Scientist: The target is a HIT domain-containing protein, with this sequence: MTGDWRVDRIGAALRGENPTVLRRLESGFAVIGDVQFLPGYSVLLTDEPGVQRLSDLPRAKRLSFLSGMDQLAEAVERACRGLDPGFRRVNLEILGNKDPFLHAHVWPRFEWEPAELAGKPVWLYPRDRWDDERFELGPQHDVLRDAIGSELDRLRSTTCP

The starting design is a 63-residue minibinder: QSYMEYVASSFVEFLKENGVDIPEDPDDLSPEAQKMLKLYLRGFSPEDYEEFKEYFRRKRAER

Modelled complex:
Amino acid sequence: MTGDWRVDRIGAALRGENPTVLRRLESGFAVIGDVQFLPGYSVLLTDEPGVQRLSDLPRAKRLSFLSGMDQLAEAVERACRGLDPGFRRVNLEILGNKDPFLHAHVWPRFEWEPAELAGKPVWLYPRDRWDDERFELGPQHDVLRDAIGSELDRLRSTTCP
Amino acid sequence: QSYMEYVASSFVEFLKENGVDIPEDPDDLSPEAQKMLKLYLRGFSPEDYEEFKEYFRRKRAER
């Protein structure tokens, strides 16, 4: 009955069955992305089933989600910068047009990206990058997952005094 | 292409975290470490491997 965690990412995360969860934050689940052609791509998922957009939440919860997005962005930036001197910045997106649940994308961007793509939104990357098994999430990303998780732990302890 | 810098950085860090002595040439890695390297490099060409080796040497030498 429960099937592929990709079909119900939030439900799977709530059941402890989403293998991409990095950390649970107050505002949702920080997860590592399925594709890693930009290593460190991460997502903040709402932990509220049925919520499709920020405006579905009461204001306090919206601000909490945005704060969680900021925390994940900082963690990804610190982890990526520590591993790759070509790190430039993160791009942040809350979309939901294709996948209608509240989630925020955190895309690290790098100096080594192809020149014709470096100034463009990540969704303009050609399909063959998205489907390429070389860039699928795998054991080769465990160091990065651990680094992002550690940075999230550090940020939680720093903001809790 | 420049993705190989990520692969090298990630692999060197993996070796350090596991207390593995890091040789100058990846060809001298233990069979266990070479298995993991094959996962890191799956689908990449021999030319990509040559690029990886250059970054591997640099990352090995960094502090």
């Amino acid at each position: 009955m429960t099937g592929d965690w990709r079909v119900d990412r939030i439900g799977a995360a709530l059941r402890g069955e989403n293998p991409t969860v990095l950390r649970r934050l107050e505002s949702g689940f920080a997860v590592i992305g399925d594709v890693q052609f930009l290593p460190g791509y991460s997502v903040l998922l709402t932990d509220e089933p049925g919520v499709q957009r920020l405006s579905d939440l009461p204001r306090a919860k919206r601000l909490s989600f945005l704060s969680g997005m900021d925390q994940l962005a900082e963690a990804v930036e610190r982890a990526c910068r520590g591993l790759d001197p070509g790190f430039r910045r993160v791009n942040l997106e809350i979309l939901g047009n294709k996948d209608p649940f509240l989630h925020a994308h955190v895309w690290p961007r790098f100096e080594w990206e192809p020149a014709e793509l470096a100034g463009k939104p990540v969704w303009l990357y050609p399909r063959d990058r998205w489907d390429d098994e070389r860039f699928e999430l795998g054991p080769q990303h465990d160091v990065l997952r651990d680094a992002i998780g550690s940075e999230l732990d550090r940020l939680r302890s720093t903001t809790c005094p | 292409q420049s993705y190989m810098e990520y692969v090298a950085s990630s692999f060197v860090e993996f070796l350090k975290e596991n207390g593995v002595d890091i040789p100058e040439d990846p060809d001298d890695l233990s069979p266990e470490a070479q298995k993991m390297l094959k996962l890191y490099l799956r689908g990449f060409s021999p030319e990509d491997y040559e690029e990886f080796k250059e970054y591997f040497r640099r990352k090995r030498a960094e502090r």

How does it sit on the target?

Colleague: All the structures and outcomes here are computed, not measured. On the binder's first helix, Tyr3 lies against target Phe37, Pro39, Trp112 and Phe135, while Tyr6 meets target Pro39, Leu83, His141 and Leu144. On its second helix, Leu39 and Tyr40 rest on target Pro139 and Gln140. The loop that follows brings binder Arg42 and Phe44 to the target stretch from Glu133 to Phe135.

Scientist: What happens with leucine in place of Phe44?

Colleague: That mutant is strongly disfavored by the calculation. The phenylalanine lies against target Arg134 and Phe135, and with leucine the binder cannot be placed reliably. A flat ring probably suits those neighbors better than a smaller, branched side chain.

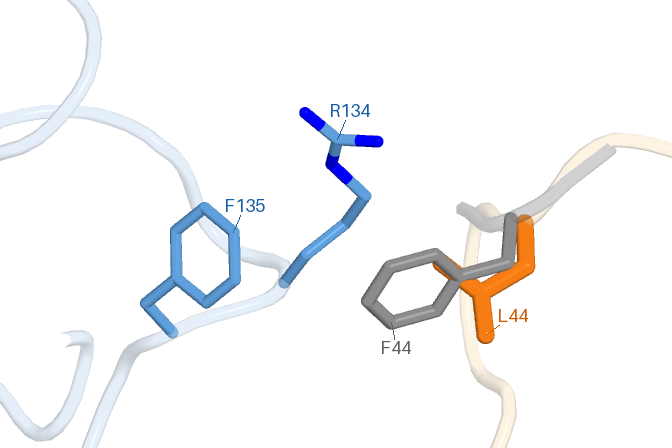
Leucine (orange) in place of binder Phe44 (gray), overlaid on the earlier pose, with target Arg134 and Phe135 in blue. Each close-up shows one of several predicted models, with close polar atoms joined by dashes; a bond that most other predictions lack is treated as absent in the text.

Scientist: And alanine in place of Tyr6, on the first helix?

Colleague: A large predicted loss. Besides its packing, the tyrosine donates a hydrogen bond to the backbone of target Gln140. Alanine's methyl group presumably leaves that space mostly empty, and no dependable binding mode emerges.

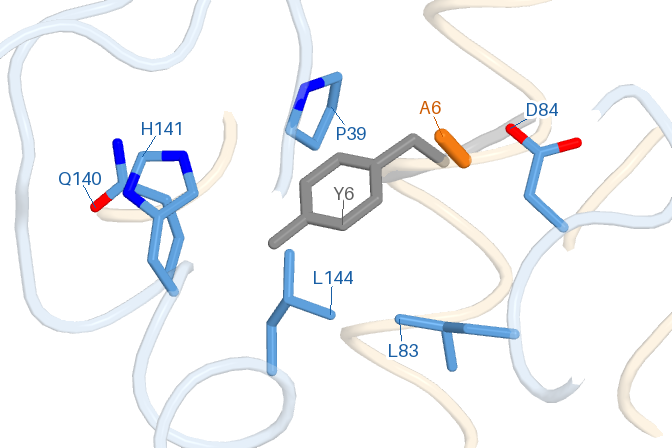
Alanine in place of binder Tyr6, overlaid on the earlier pose, with target Pro39, Leu83, Gln140, His141 and Leu144.

Scientist: What about phenylalanine in place of Tyr3, together with leucine in place of Met36?

Colleague: The pair is computed to be very unfavorable, and its placement is uncertain. Phenylalanine lacks the hydroxyl for Tyr3's hydrogen bond to target His141, while Met36, on the second helix, only grazes target Pro139. That suggests the hydroxyl matters, but either mutation could be responsible.

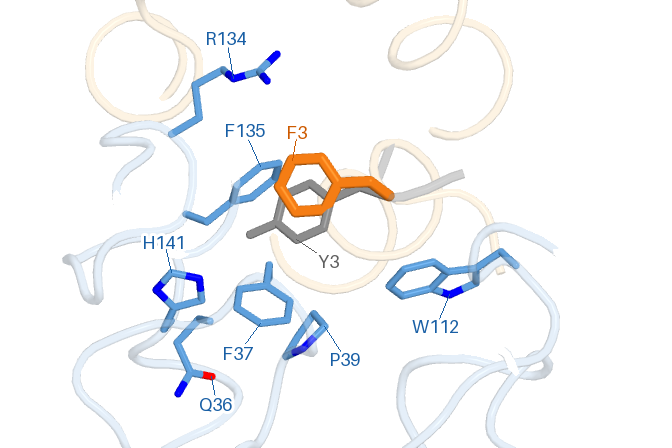
Phenylalanine in place of binder Tyr3, overlaid on the earlier pose, with target Phe37, Pro39, Trp112, Phe135 and His141.

Scientist: How does threonine do in place of Tyr6?

Colleague: It is expected to give a much weaker binder, with no trustworthy pose. Threonine has a hydroxyl too, but is probably too short to reach the backbone of target Gln140 or to cover Pro39 and Leu144 as the ring does.

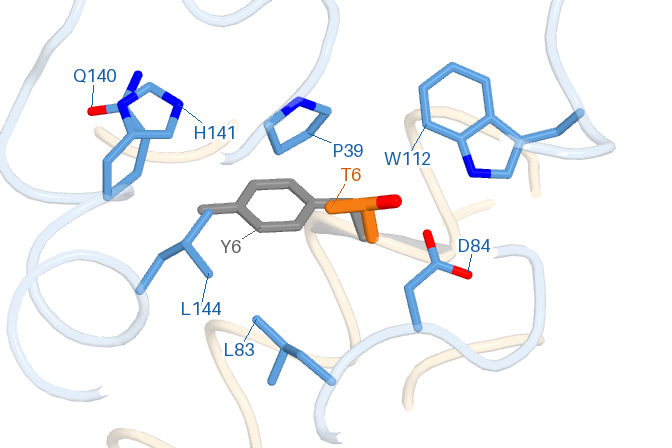
Threonine in place of binder Tyr6, overlaid on the earlier pose, with target Pro39, Leu83, Gln140 and Leu144.

Scientist: Suppose there is phenylalanine in place of Tyr6 and leucine in place of Phe44.

Colleague: That is predicted to be deleterious. It removes both the hydroxyl that bonds to target Gln140 and the ring beside target Arg134 and Phe135. The penalty is milder than for the leucine alone, but without a reliable pose the contacts cannot say why.

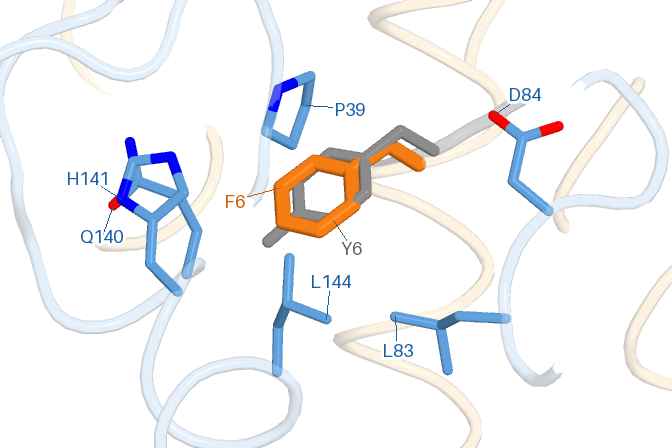
Phenylalanine in place of binder Tyr6, with target Pro39, Leu83, Gln140 and Leu144.

Scientist: Farther along the first helix, what about tryptophan in place of Phe14 and proline in place of Glu17?

Colleague: The calculation favors this mutant, which becomes the current lead. Tryptophan settles against target Val143, which phenylalanine hardly reaches. Proline makes no lasting contact but removes a negative charge near target Asp146. Better packing or less repulsion could each explain the result. Meanwhile, binder Tyr40 takes over from Tyr6 and Ser10 in hydrogen bonding to the backbone of target Gln140, and binder Glu13 leaves target Val143.

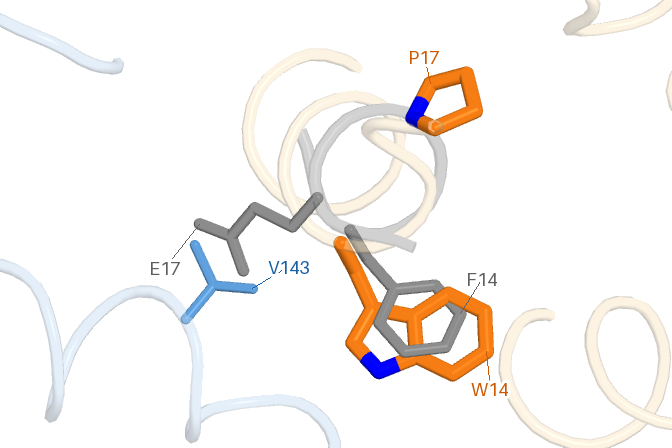
Tryptophan in place of binder Phe14 and proline in place of Glu17, with target Val143.

Scientist: On that background, what does tryptophan in place of Ser2 do?

Colleague: It is computed to be unfavorable. The serine, just ahead of the first helix, only brushes target Trp112, whereas tryptophan reaches target Arg129 and Phe135. Binder Tyr3 gains a hydrogen bond to target His141 but comes off Trp112, so the added bulk may cost its neighbor useful packing.

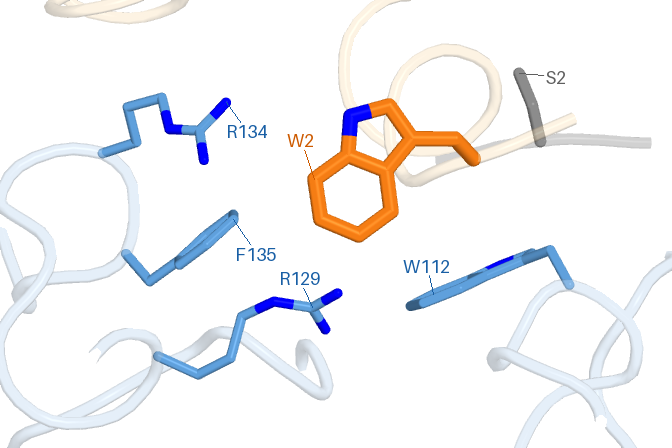
Tryptophan in place of binder Ser2, with target Trp112, Arg129, Arg134 and Phe135.

Scientist: And tryptophan in place of Ser10?

Colleague: That is predicted to be highly deleterious. This first-helix serine sits just within reach of target Leu83, Gln140 and Val143. With tryptophan the binder finds no convincing position, perhaps because there is no room for so large a ring.

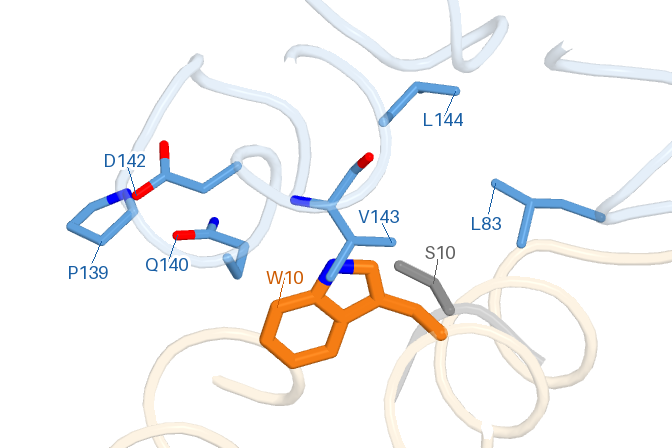
Tryptophan in place of binder Ser10, overlaid on the earlier pose, with target Leu83, Gln140 and Val143.

Scientist: In the loop, how about alanine in place of Gly43 and asparagine in place of Phe44?

Colleague: A large predicted loss, with the pose unresolved. Gly43 only skims target Glu133 and Arg134, though its flexibility may help the loop turn. Polar asparagine offers no ring to target Arg134 and Phe135. The two effects cannot be separated here.

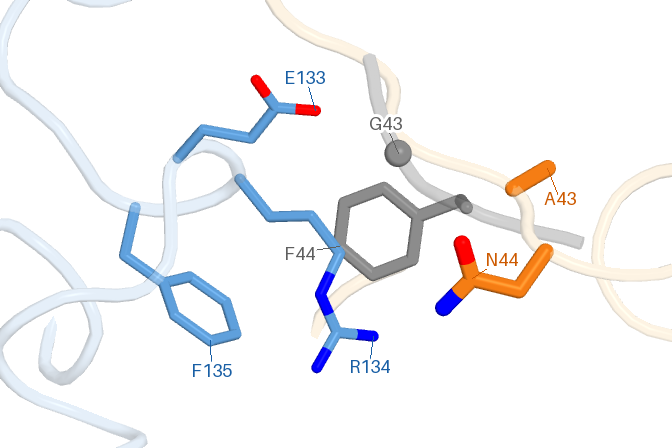
Alanine in place of binder Gly43 and asparagine in place of Phe44, overlaid on the earlier pose, with target Glu133, Arg134 and Phe135.

Scientist: What about lysine in place of Arg42, in the same loop?

Colleague: It is predicted to be beneficial and joins the current lead. Arginine forms a hydrogen bond to the backbone of target Glu133, while lysine lies against that residue. Both are positive, so the slimmer side chain may simply fit better, though the contacts give no clear reason.

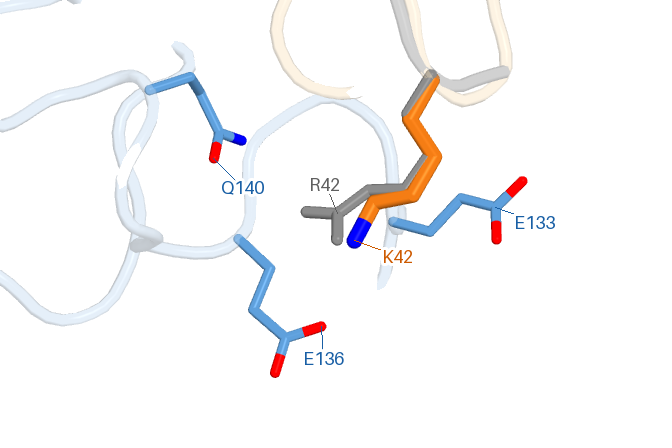
Lysine in place of binder Arg42, with target Glu133, Glu136 and Gln140.

Scientist: And lysine in place of Glu5, with phenylalanine in place of Tyr6?

Colleague: The calculation disfavors that combination. Lysine removes the like-charge pairing with target Asp84 but gives up packing against Pro85. Phenylalanine keeps target Pro39, Leu83 and Leu144 and loses Asp84. Binder Met36 and Leu39 also come off target Gln140, and Lys42 off target Glu133. Neither mutation can be blamed alone.

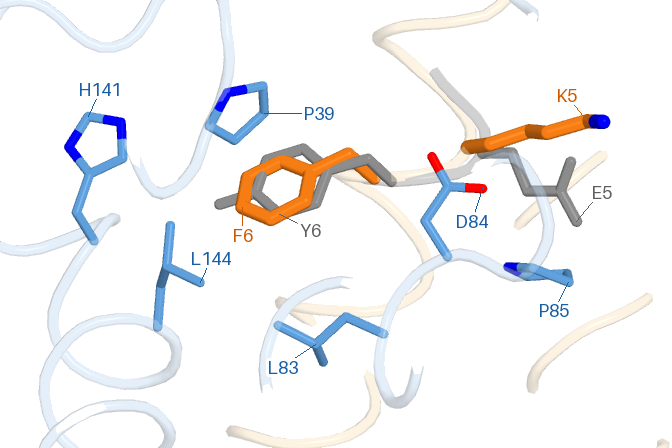
Lysine in place of binder Glu5 and phenylalanine in place of Tyr6, with target Pro39, Leu83, Asp84, Pro85 and Leu144.

Scientist: How does tyrosine fare in place of Phe44?

Colleague: This mutant is expected to be a weaker binder. The ring stays on target Arg134 but loses Phe135, which suggests the added hydroxyl is poorly accommodated. Binder Tyr3 picks up target Phe37 and a hydrogen bond to the Gln36 backbone, while binder Met36 loses target Gln140.

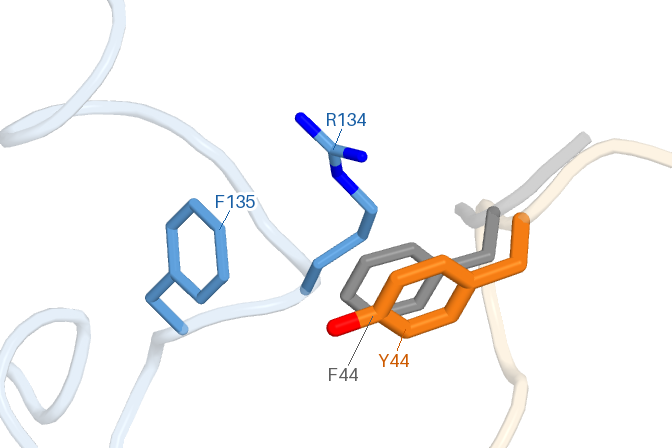
Tyrosine in place of binder Phe44, with target Arg134 and Phe135.

Scientist: What about arginine in place of Gln1, along with leucine in place of Phe44?

Colleague: Together they are computed to be very unfavorable. At the binder's tip, arginine firms up a glancing contact with target Glu111, but leucine loses target Phe135 and scarcely reaches Arg134. Binder Lys42 gains contacts with target Glu133 and Arg134, while binder Tyr3 loses target Pro39 and Phe135. The leucine is a plausible cause, given its earlier result, but arginine's own effect is unknown.

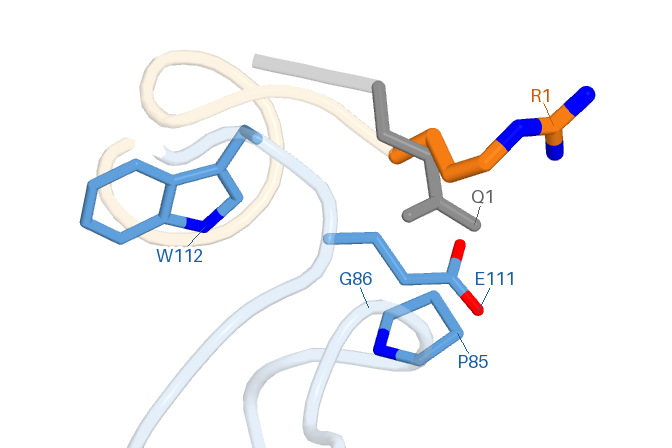
Arginine in place of binder Gln1, with target Pro85, Gly86, Glu111 and Trp112.

Scientist: And serine in place of Glu5, on the first helix?

Colleague: A predicted gain, and it is carried into the current lead. Glutamate rests on target Pro85 but puts a negative charge close to Asp84. Small, neutral serine has only faint contact with either, so relief from repulsion probably outweighs the lost packing.

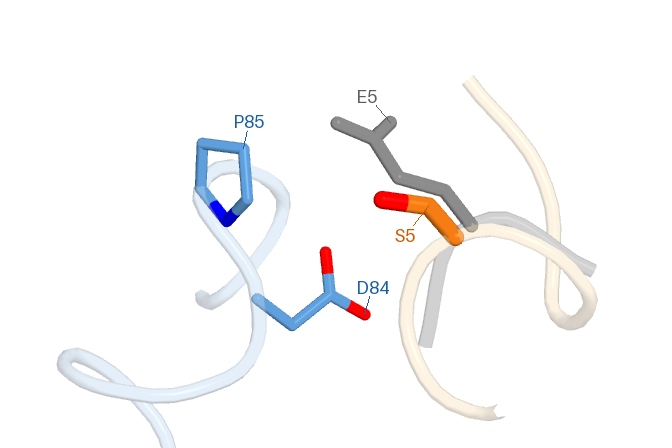
Serine in place of binder Glu5, with target Asp84 and Pro85.

Scientist: What does leucine in place of Trp14 do?

Colleague: It is disfavored by the calculation. Leucine still meets target Val143, but binder Met36 slips off target Gln140. The broader tryptophan may cover the valine better or help support the second helix.

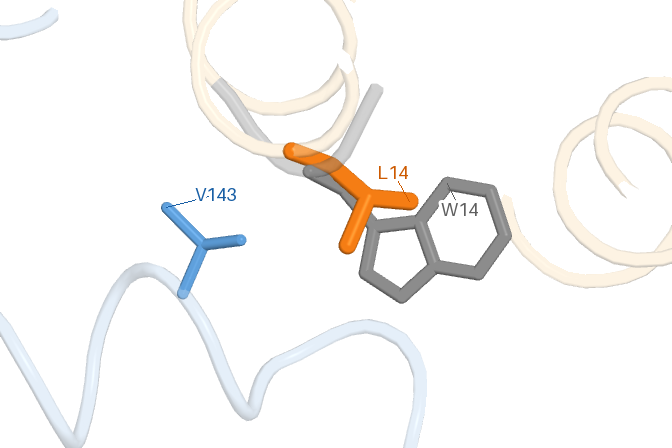
Leucine in place of binder Trp14, with target Val143.

Scientist: How does the current lead respond to leucine in place of Phe44 by itself?

Colleague: It is expected to become a much weaker binder. Leucine loses target Phe135 and keeps only a slight touch on Arg134. With no other contact changing, this points to the ring's own packing as important.

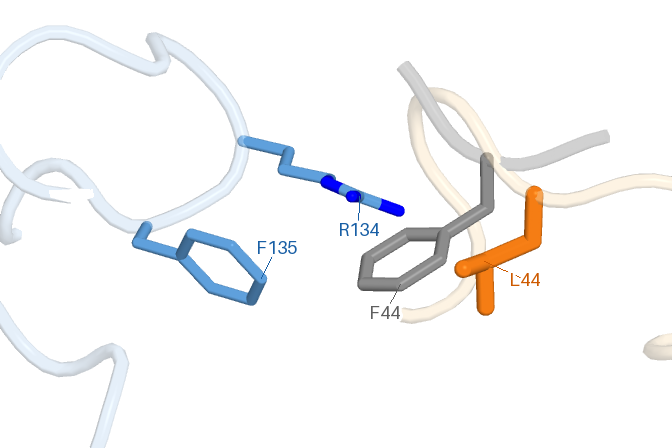
Leucine in place of binder Phe44, with target Arg134 and Phe135.

Scientist: And glutamate in place of Phe44?

Colleague: That is predicted to be strongly deleterious, and the binder has no well-defined position. Glutamate could in principle pair with target Arg134, but a charge apparently cannot replace a ring lying against both Arg134 and Phe135.

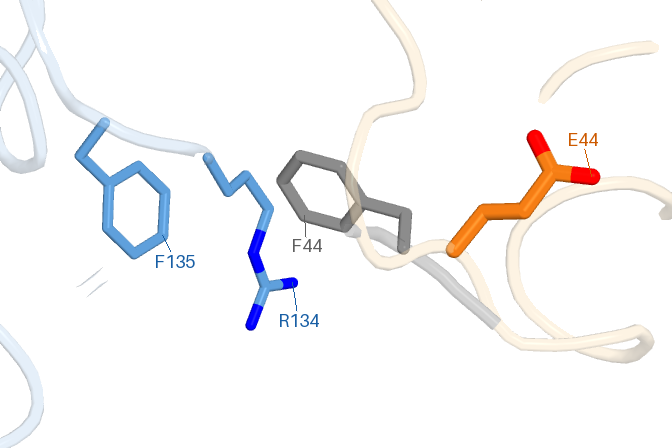
Glutamate in place of binder Phe44, with target Arg134 and Phe135.

Scientist: What about leucine in place of Tyr3?

Colleague: A large predicted loss. Leucine keeps target Trp112 and Phe135 but misses Pro39. The binder shifts, taking its Ser9 off target Leu83 and its Met36 off target Gln140. The longer aromatic side chain seems to help seat both helices.

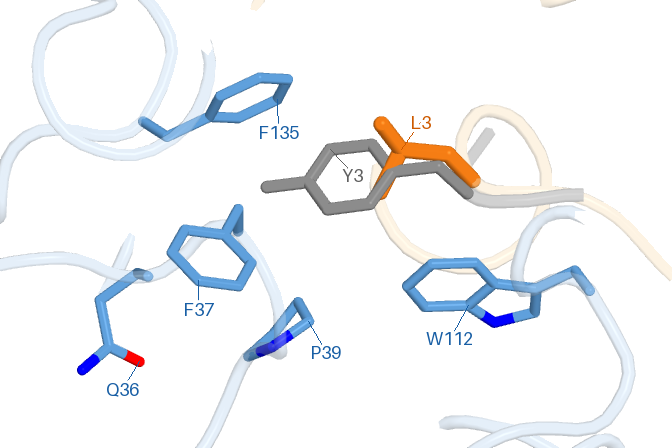
Leucine in place of binder Tyr3, with target Pro39, Trp112 and Phe135.

Scientist: Which design comes out best overall?

Colleague: The one with serine in place of Glu5, tryptophan in place of Phe14, proline in place of Glu17 and lysine in place of Arg42. It is expected to be a much stronger binder than the start, and its interface is predicted with confidence.

Its sequence is: QSYMSYVASSFVEWLKPNGVDIPEDPDDLSPEAQKMLKLYLKGFSPEDYEEFKEYFRRKRAER

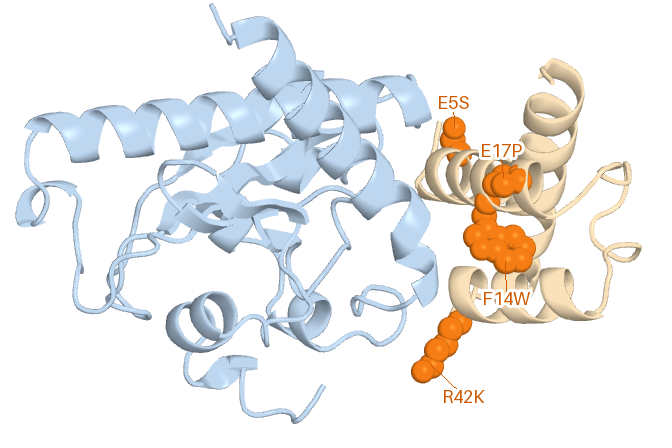
The final complex, with the target in pale blue, the binder in pale orange and side chains that differ from the start as orange spheres.

Scientist: So what does this target want from a binder?

Colleague: The predictions favor aromatic anchors: Tyr3 against target Pro39, Trp112 and Phe135, Tyr6 against target Pro39 and Leu144, and Phe44 against target Arg134 and Phe135, where even tyrosine falls short. Around them, they prefer tryptophan at binder position 14 over target Val143, lysine at 42 beside target Glu133, and small, neutral serine at 5. Binder Ser9 and Tyr40 form hydrogen bonds to the backbones of target Leu83 and Gln140, respectively, and binder Met36 and Leu39 add packing around Gln140.

The predictions argue against small or nonaromatic side chains at the anchors, bulky tryptophan at binder positions 2 and 10, and negative charge beside target Asp84 and possibly Asp146.